The target is a Cupin type-2 domain-containing protein from Actinomycetes.

Target sequence: MSGRYTTNLEMEGVSEGINFGAMMVTVPPGGATDGHSHESAEIWVVDRGTGYVELPNRRMTLRPGTPVEIPARTVHTAFADDAEPLVFLSLWWKRVG

Starting antibody Fv, with VH and VL each numbered sequentially: VH: EVQLQESGPSLVKPSQTLSLTCSVTGDSVTSTRWSWIRKFPGNKLEYMGYIDTSGGTFYHPSLKSRISITRDTSKNQYYLQLNSVTTEDTATYYCARQSLSYWGQGTSVTVSS VL: DIVLTQSPATLSVTPGDSVSLSCRASQSVDDLLHWYQQKSHESPRLLIKYADERLSGIPSRFSGSGSGTDFTLSINSVETEDFGMYFCQQDKTRLLTFGGGTKLEIK

The predicted pose of the binder on its target:
Amino acid sequence: MSGRYTTNLEMEGVSEGINFGAMMVTVPPGGATDGHSHESAEIWVVDRGTGYVELPNRRMTLRPGTPVEIPARTVHTAFADDAEPLVFLSLWWKRVG
Amino acid sequence: EVQLQESGPSLVKPSQTLSLTCSVTGDSVTSTRWSWIRKFPGNKLEYMGYIDTSGGTFYHPSLKSRISITRDTSKNQYYLQLNSVTTEDTATYYCARQSLSYWGQGTSVTVSS
Amino acid sequence: DIVLTQSPATLSVTPGDSVSLSCRASQSVDDLLHWYQQKSHESPRLLIKYADERLSGIPSRFSGSGSGTDFTLSINSVETEDFGMYFCQQDKTRLLTFGGGTKLEIK
Repeated sequence: MSGRYTTNLEMEGVSEGINFGAMMVTVPPGGATDGHSHESAEIWVVDRGTGYVELPNRRMTLRPGTPVEIPARTVHTAFADDAEPLVFLSLWWKRVG
Repeated sequence: EVQLQESGPSLVKPSQTLSLTCSVTGDSVTSTRWSWIRKFPGNKLEYMGYIDTSGGTFYHPSLKSRISITRDTSKNQYYLQLNSVTTEDTATYYCARQSLSYWGQGTSVTVSS
Repeated sequence: DIVLTQSPATLSVTPGDSVSLSCRASQSVDDLLHWYQQKSHESPRLLIKYADERLSGIPSRFSGSGSGTDFTLSINSVETEDFGMYFCQQDKTRLLTFGGGTKLEIK
């Protein structure tokens, strides 16, 4: 029940031995994603808005121009600040095989 | 616009359970984390805990044995229950949205014989 | 727990004075430090988020600075509506903590 919007993006040039994908994520003002983990790692690049991502023992600020990495198998939750939506590109990958 | 309003008793006897309600309008109680904070006499603020989008909770370690935060999504409300209160629980209690930019107006609770 | 120590406990000033309020953290909170104002009989009002980002609608005479463990809230030319309590708050971890507050009062 995160209230977020996710749009999958098409990607070209996927390297052998890894699965790549991209999605644009929008978290409504003051909203949050569900906490979850998965096999894929991610890099988040903020397009607009601010907020933070919470990992088990730390938080990282989400701002335009400052990419963050979400390691594989790490529980994470994104939170948008109240002023405007948090919009970020997620580039994710996992090894095949 | 997001609004929060606390309701509940203003006087509770020692050893009883304090039960408070936060009524939320302008947003869903499942959209983010929702918190309880209290302010003691002398202006000391204490973060008590939260309920998250999936219903998971986090509690201040000193309160963990006697606190419960729950919600009712059909009423768009979330609740604080604090068991076995003492006079040291006398405070103004606030509900607040995750970013703490939206607070309720607060409700004063006195714990007294 | 991350302890936030605010100083001074009380500032007595005349409207028009400029003041600085200090908040020191017991360990680094990066820029995850926020400032609140609370006037009598009101709930806390968020002024500054992430150490230096003023919220919309907050007068430009308020500014924040610092990172890590040392943070400052500055009020340039205090106005009569500014008197009240000021708290810093960190959310580096899930256990959010607040400073003990600085009371800004009229001299």

All structures and binding effects here come from computation rather than measurement.

Round 1. VH Gln98 hydrogen-bonds to target Tyr52 and rests against Phe79, while VL Asp91 forms a salt bridge with target Arg59. What do VH Gln98Trp and VL Asp91Gln do?

Prediction: The variant is expected to be a weaker binder than the start, which remains the current lead. No reliable pose emerges, so crowding by the bulky tryptophan is only a guess.

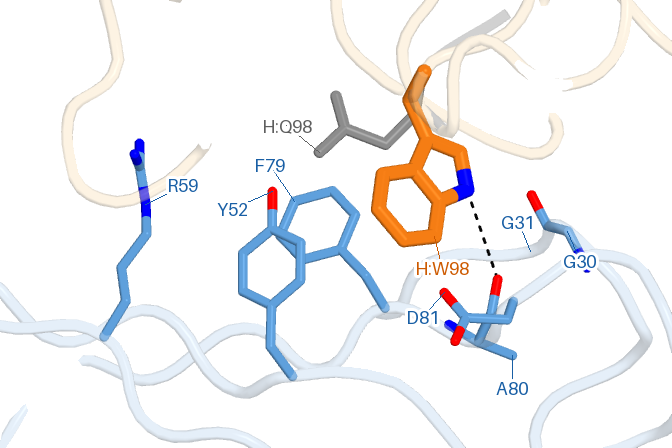
VH Gln98Trp near target Tyr52 and Phe79, with the old side chain gray, the new one orange and target residues blue. Throughout, dashed lines are the polar contacts of just the one model drawn; the description keeps to bonds found in a majority of the models.

Round 2. VH Ser99 hydrogen-bonds to target Asp82. What if VL Asp91Gln is paired with VH Ser99Gly instead?

Prediction: The pair is predicted to be harmless, but is not kept. Glycine loses the hydrogen bond, while glutamine trades its salt bridge for a hydrogen bond to target Tyr52. This tolerance points to tryptophan as the likelier problem in round 1.

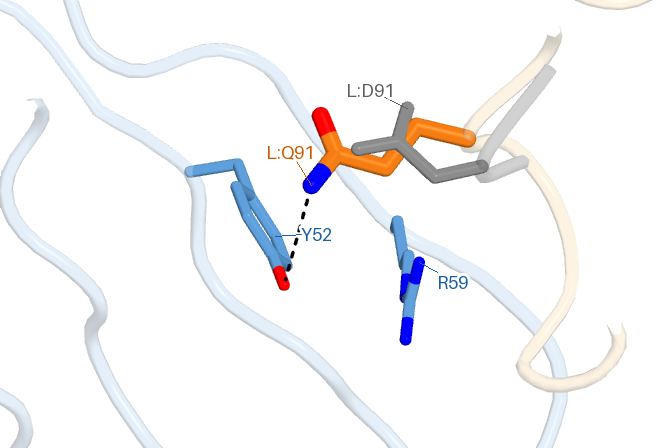
VL Asp91Gln beside target Tyr52 and Arg59.

Round 3. VH Thr32 bonds to the backbone of target Gly30 and touches Gly31; VL Arg94 lies against target Glu54. How do VH Thr32Gln and VL Arg94Lys fare?

Prediction: This is a far poorer predicted binder, with no dependable placement on the target. Glutamine may be too long to sit so near the loop, though either mutation could be responsible.

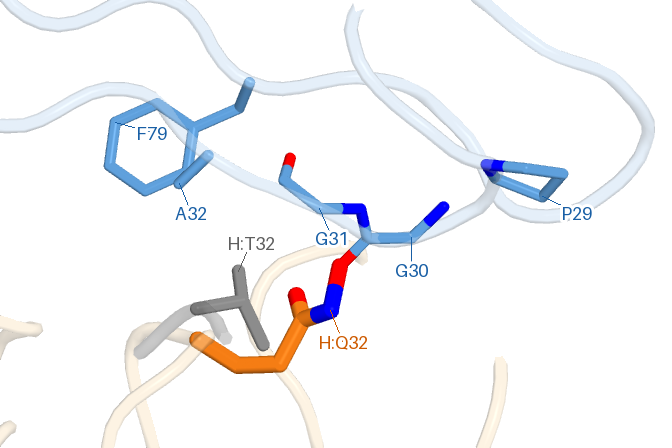
VH Thr32Gln by target Gly30 and Gly31.

Round 4. VH Ser31 pairs backbone to backbone with target Ala32, and VL Asp91 still bridges to target Arg59. What follows from VH Ser31Trp with VL Asp91Ser?

Prediction: Expected binding is about the same, and the current lead stays. Both positions keep their backbone hydrogen bonds. The lost salt bridge may be offset by a new one between VL Arg94 and target Glu54.

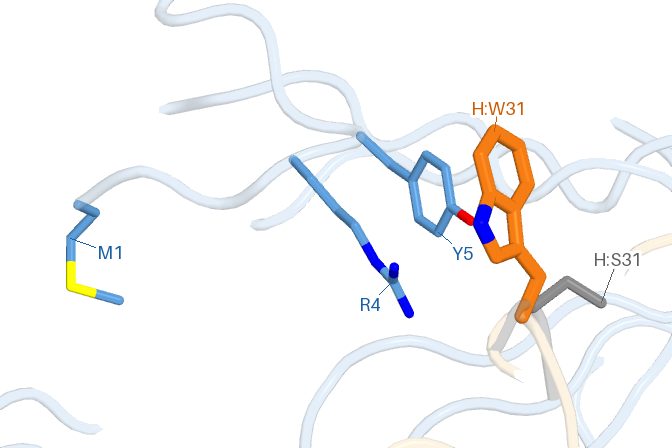
VH Ser31Trp with target Met1, Arg4 and Tyr5.

Round 5. VH Thr53 touches target Ala32 and hydrogen-bonds to Asp34; VL Leu32 leans on target Arg59. What about VH Thr53Leu and VL Leu32Glu?

Prediction: Together they are predicted to be very harmful. Leucine cannot replace threonine's hydrogen bond, and glutamate offers less nonpolar surface, but the pose is too uncertain to confirm either explanation.

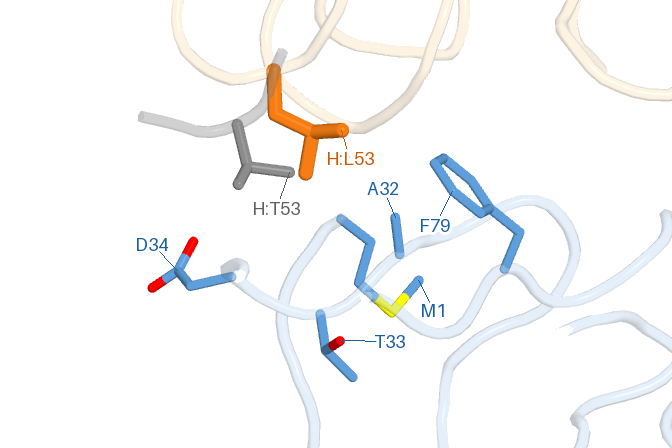
VH Thr53Leu near target Ala32 and Asp34.

Round 6. VH Ser101 hydrogen-bonds to target Asp82, and VL Arg94 contacts target Glu54. How does the design respond to VH Ser101Pro and VL Arg94Gly?

Prediction: It is expected to be a much weaker binder, and cannot be placed with confidence. Proline removes a hydroxyl and constrains the backbone, while glycine adds flexibility, so either CDR3 loop might be disturbed.

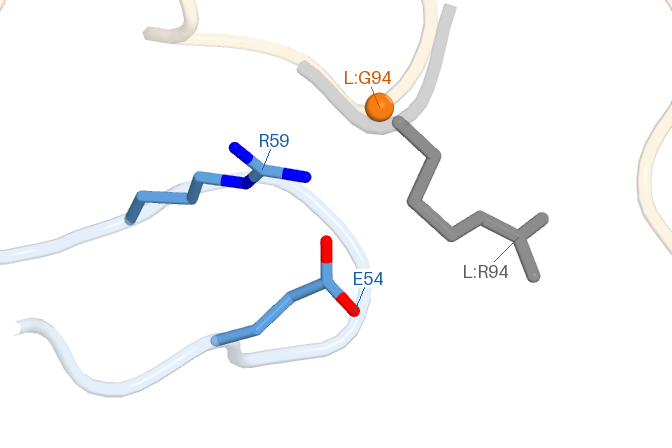
VL Arg94Gly with target Glu54 and Arg59.

Round 7. VH Ser31 bonds to the backbone of target Ala32, and VH Ser99 to target Asp82. What happens with VH Ser31Arg and VH Ser99Gly?

Prediction: The result is a better predicted binder and becomes the current lead. Arginine retains the backbone pairing, bonds to the backbone of target Pro29 and covers Gly30, which VH Arg97 releases. Glycine makes no lasting contact. Arginine's reach plausibly explains the gain, although neither mutation is tested alone.

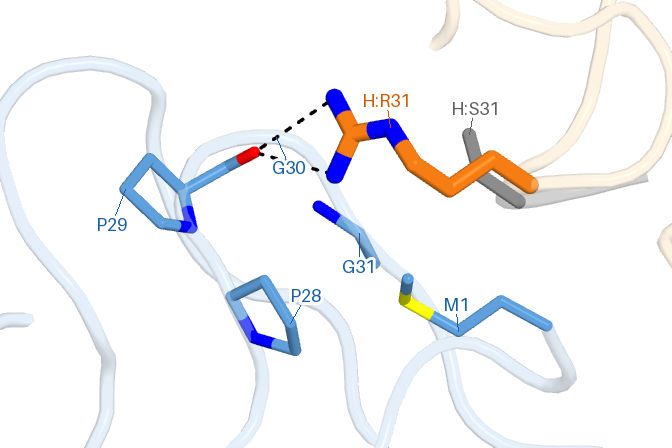
VH Ser31Arg beside target Pro29 and Gly30.

Round 8. VH Thr53 hydrogen-bonds to target Asp34, and VL Glu53 forms a salt bridge with target Arg63. What comes of VH Thr53Arg and VL Glu53Met?

Prediction: The pair is predicted to be helpful, and both carry forward. Arginine forms a salt bridge with target Asp34 and bonds to the backbones of Met1 and Ala32, while VH Arg31 loses its backbone pairing. Methionine gives up the salt bridge and settles against target Thr50. Either charge pairing or nonpolar contact could supply the benefit.

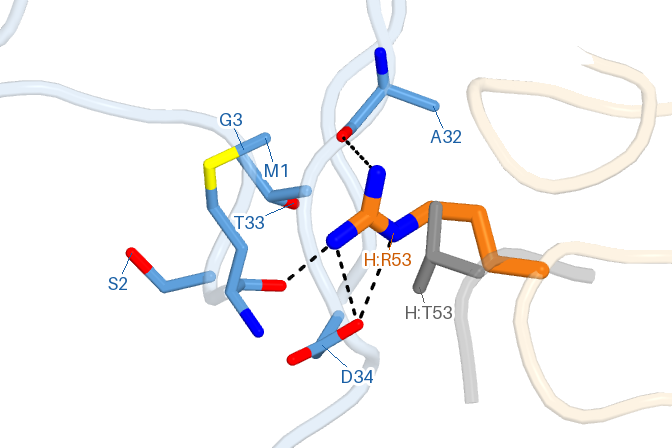
VH Thr53Arg with target Met1, Ala32 and Asp34.

Round 9. VL Lys92 and VL Leu96 only graze target Arg59. What is the effect of VL Lys92Tyr with VL Leu96Asp?

Prediction: This design is expected to be a stronger binder and takes over as the current lead. Aspartate forms a salt bridge with target Arg59; tyrosine lies against Arg58 and pairs with the Arg59 backbone. VL Asp30 also gains a bridge to target Arg58. Removing a positive charge and adding a negative one probably suits these adjacent arginines.

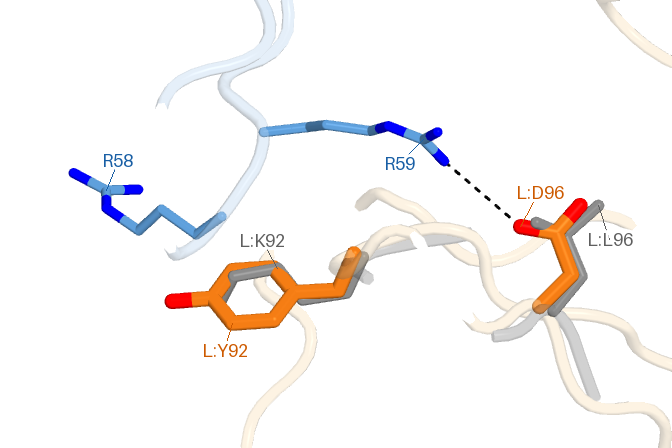
VL Lys92Tyr and Leu96Asp by target Arg58 and Arg59.

Round 10. VL Asp91 now has just a backbone hydrogen bond with target Arg59, while VL Arg94 bridges to target Glu54. Where do VL Asp91Gln and VL Arg94Asn leave the design?

Prediction: Computed binding hardly moves, and neither is adopted. Glutamine preserves the backbone bond. Asparagine bonds to the backbones of target Leu55 and Pro56, perhaps compensating for the lost salt bridge.

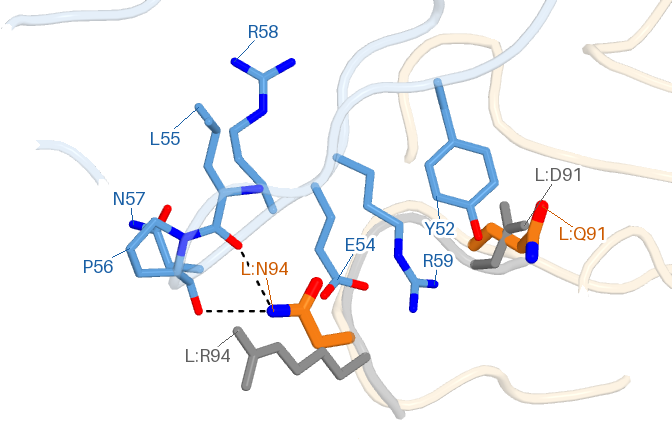
VL Arg94Asn and Asp91Gln along target Glu54 through Arg59.

Round 11. VL Leu95 has no persistent contact with the target. What if VL Leu95Pro accompanies VL Asp91Gln?

Prediction: The combination is predicted to be harmless, leaving the current lead in place. Proline also makes no stable contact. Glutamine adds a hydrogen bond to target Tyr52, but VL Thr93 loses its backbone bond with target Arg59, so gains and losses may cancel.

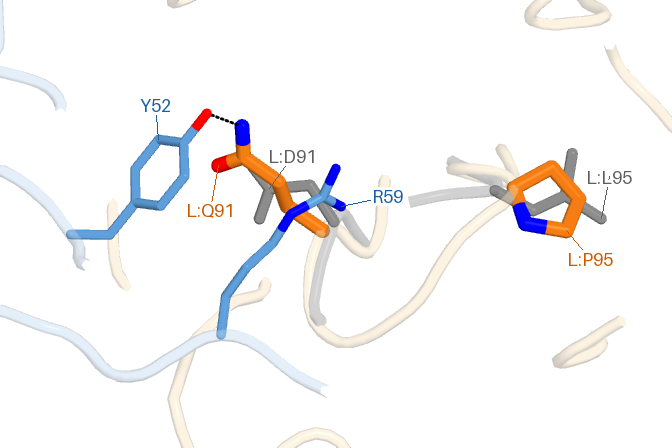
VL Asp91Gln and Leu95Pro with target Tyr52 and Arg59.

Round 12. VL Thr93 has a backbone bond with target Arg59, and VL Arg94 pairs with target Glu54. How do VL Thr93Ala and VL Arg94Met compare?

Prediction: They give a comparable predicted binder and are not retained. The backbone bond survives with alanine. Methionine lies along target Glu54, Pro56 and Asn57, apparently substituting packing for charge attraction.

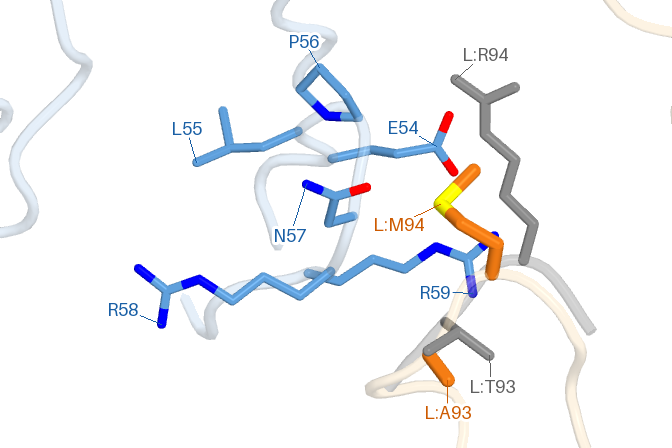
VL Arg94Met and Thr93Ala along target Glu54 through Arg59.

Round 13. VH Tyr50 just brushes target Glu54, and VH Ser101 hydrogen-bonds to target Asp82. What do VH Tyr50Leu and VH Ser101Asp bring?

Prediction: A weaker binder is expected. Leucine finds no regular partner, and aspartate loses the bond to target Asp82. Repulsion between the two carboxylates is a plausible cause, though removing the tyrosine may also matter.

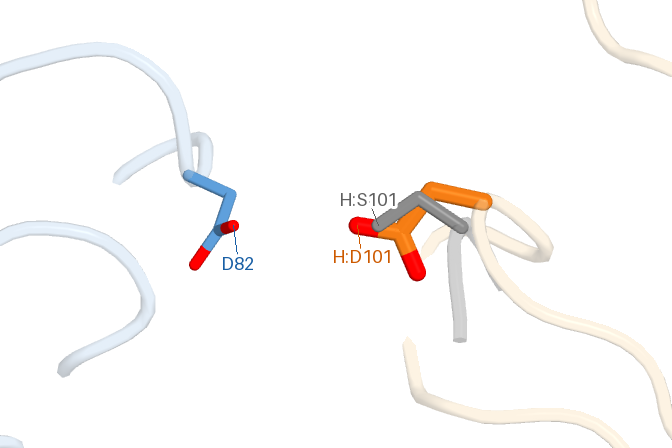
VH Ser101Asp near target Asp82.

Round 14. VL Tyr50 nestles against target Gly51, Thr61 and Asp81, hydrogen-bonding to Asp81 and the Gly51 backbone. What if VL Tyr50Leu joins VH Ser101Tyr, which replaces the serine bonded to target Asp82?

Prediction: The variant is a far poorer predicted binder. Leucine touches target Thr50 and Thr61 without hydrogen bonding, and the new tyrosine makes no sustained contact. VH Gln98 also loses its bond to target Tyr52. Losing donors to both target aspartates probably contributes.

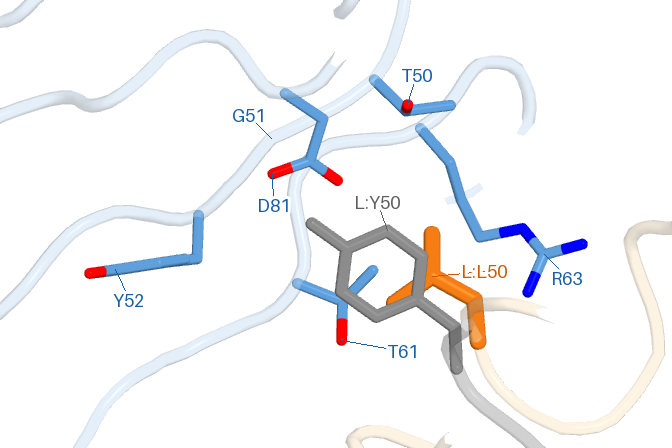
VL Tyr50Leu among target Thr50, Gly51, Thr61 and Asp81.

Round 15. VH Arg31 bonds to the backbones of target Pro29 and Gly30, and VL Arg94 bridges to target Glu54. What results from the reversion VH Arg31Ser with VL Arg94Pro?

Prediction: These mutations are predicted to be harmful together. Serine merely skims target Gly31 and Ala32, while proline contacts Asn57 instead of Glu54. Since the salt bridge was dispensable in rounds 10 and 12, serine's short reach or proline's rigidity is the likelier cause.

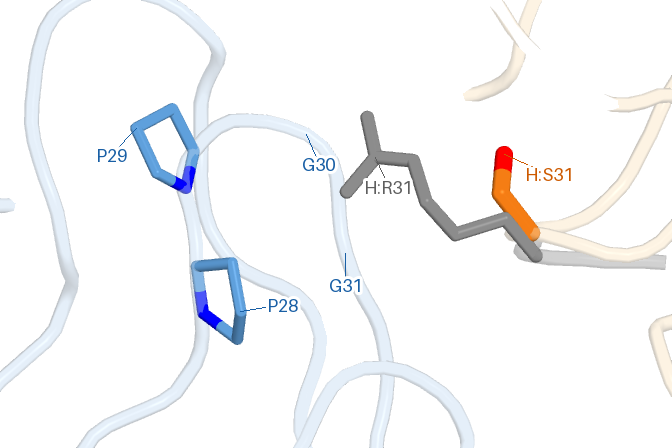
VH Arg31Ser beside target Pro29, Gly30 and Gly31.

Round 16. VH Arg53 engages target Met1, Ala32 and Asp34, and VL Asp96 bridges to target Arg59. What happens with VH Arg53Asp and VL Asp96Glu?

Prediction: Expected binding is roughly unchanged, so the current lead stands. Glutamate keeps the salt bridge, but aspartate holds none of arginine's contacts. The contacts do not explain this tolerance, which cautions against crediting arginine for round 8.

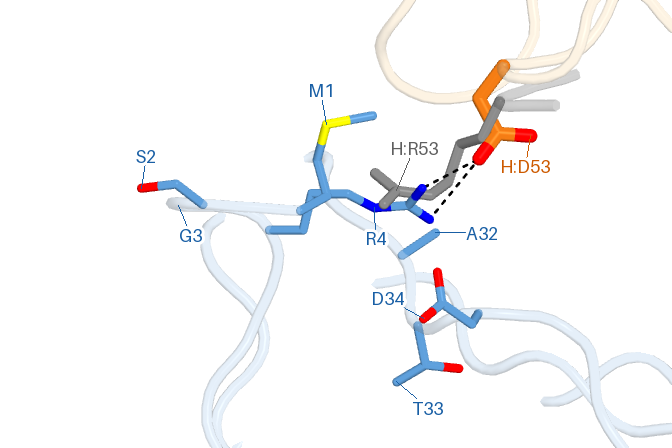
VH Arg53Asp with target Met1, Ala32 and Asp34.

The best design overall comes from round 9 and is expected to be a far stronger binder than the start. It carries VH Ser31Arg, Thr53Arg and Ser99Gly, with VL Glu53Met, Lys92Tyr and Leu96Asp.

Final sequence: VH: EVQLQESGPSLVKPSQTLSLTCSVTGDSVTRTRWSWIRKFPGNKLEYMGYIDRSGGTFYHPSLKSRISITRDTSKNQYYLQLNSVTTEDTATYYCARQGLSYWGQGTSVTVSS VL: DIVLTQSPATLSVTPGDSVSLSCRASQSVDDLLHWYQQKSHESPRLLIKYADMRLSGIPSRFSGSGSGTDFTLSINSVETEDFGMYFCQQDYTRLDTFGGGTKLEIK

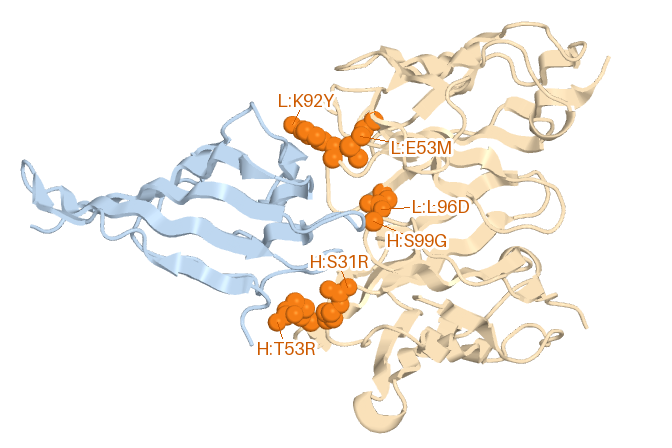
The final complex, with the target pale blue, the binder pale orange and the mutated side chains as orange spheres.

The predictions favor an acidic side chain at VL 96 facing target Arg59, together with tyrosine at VL 92 against target Arg58. They also favor hydrogen-bond donors: tyrosine at VL 50 for target Asp81, a small serine at VH 101 for target Asp82, and a long arginine at VH 31 for the backbone of target Pro29 and Gly30. VL 91 and VL 94 accept several side chains, and VH 53 need not be positive.

Because the mutations come in pairs, individual blame is uncertain. Still, the predictions favor avoiding extra bulk at VH 32 and VH 98; acid, proline or an aromatic at VH 101; leucine at VL 50; glycine or proline at VL 94; and VH Leu53 combined with VL Glu32.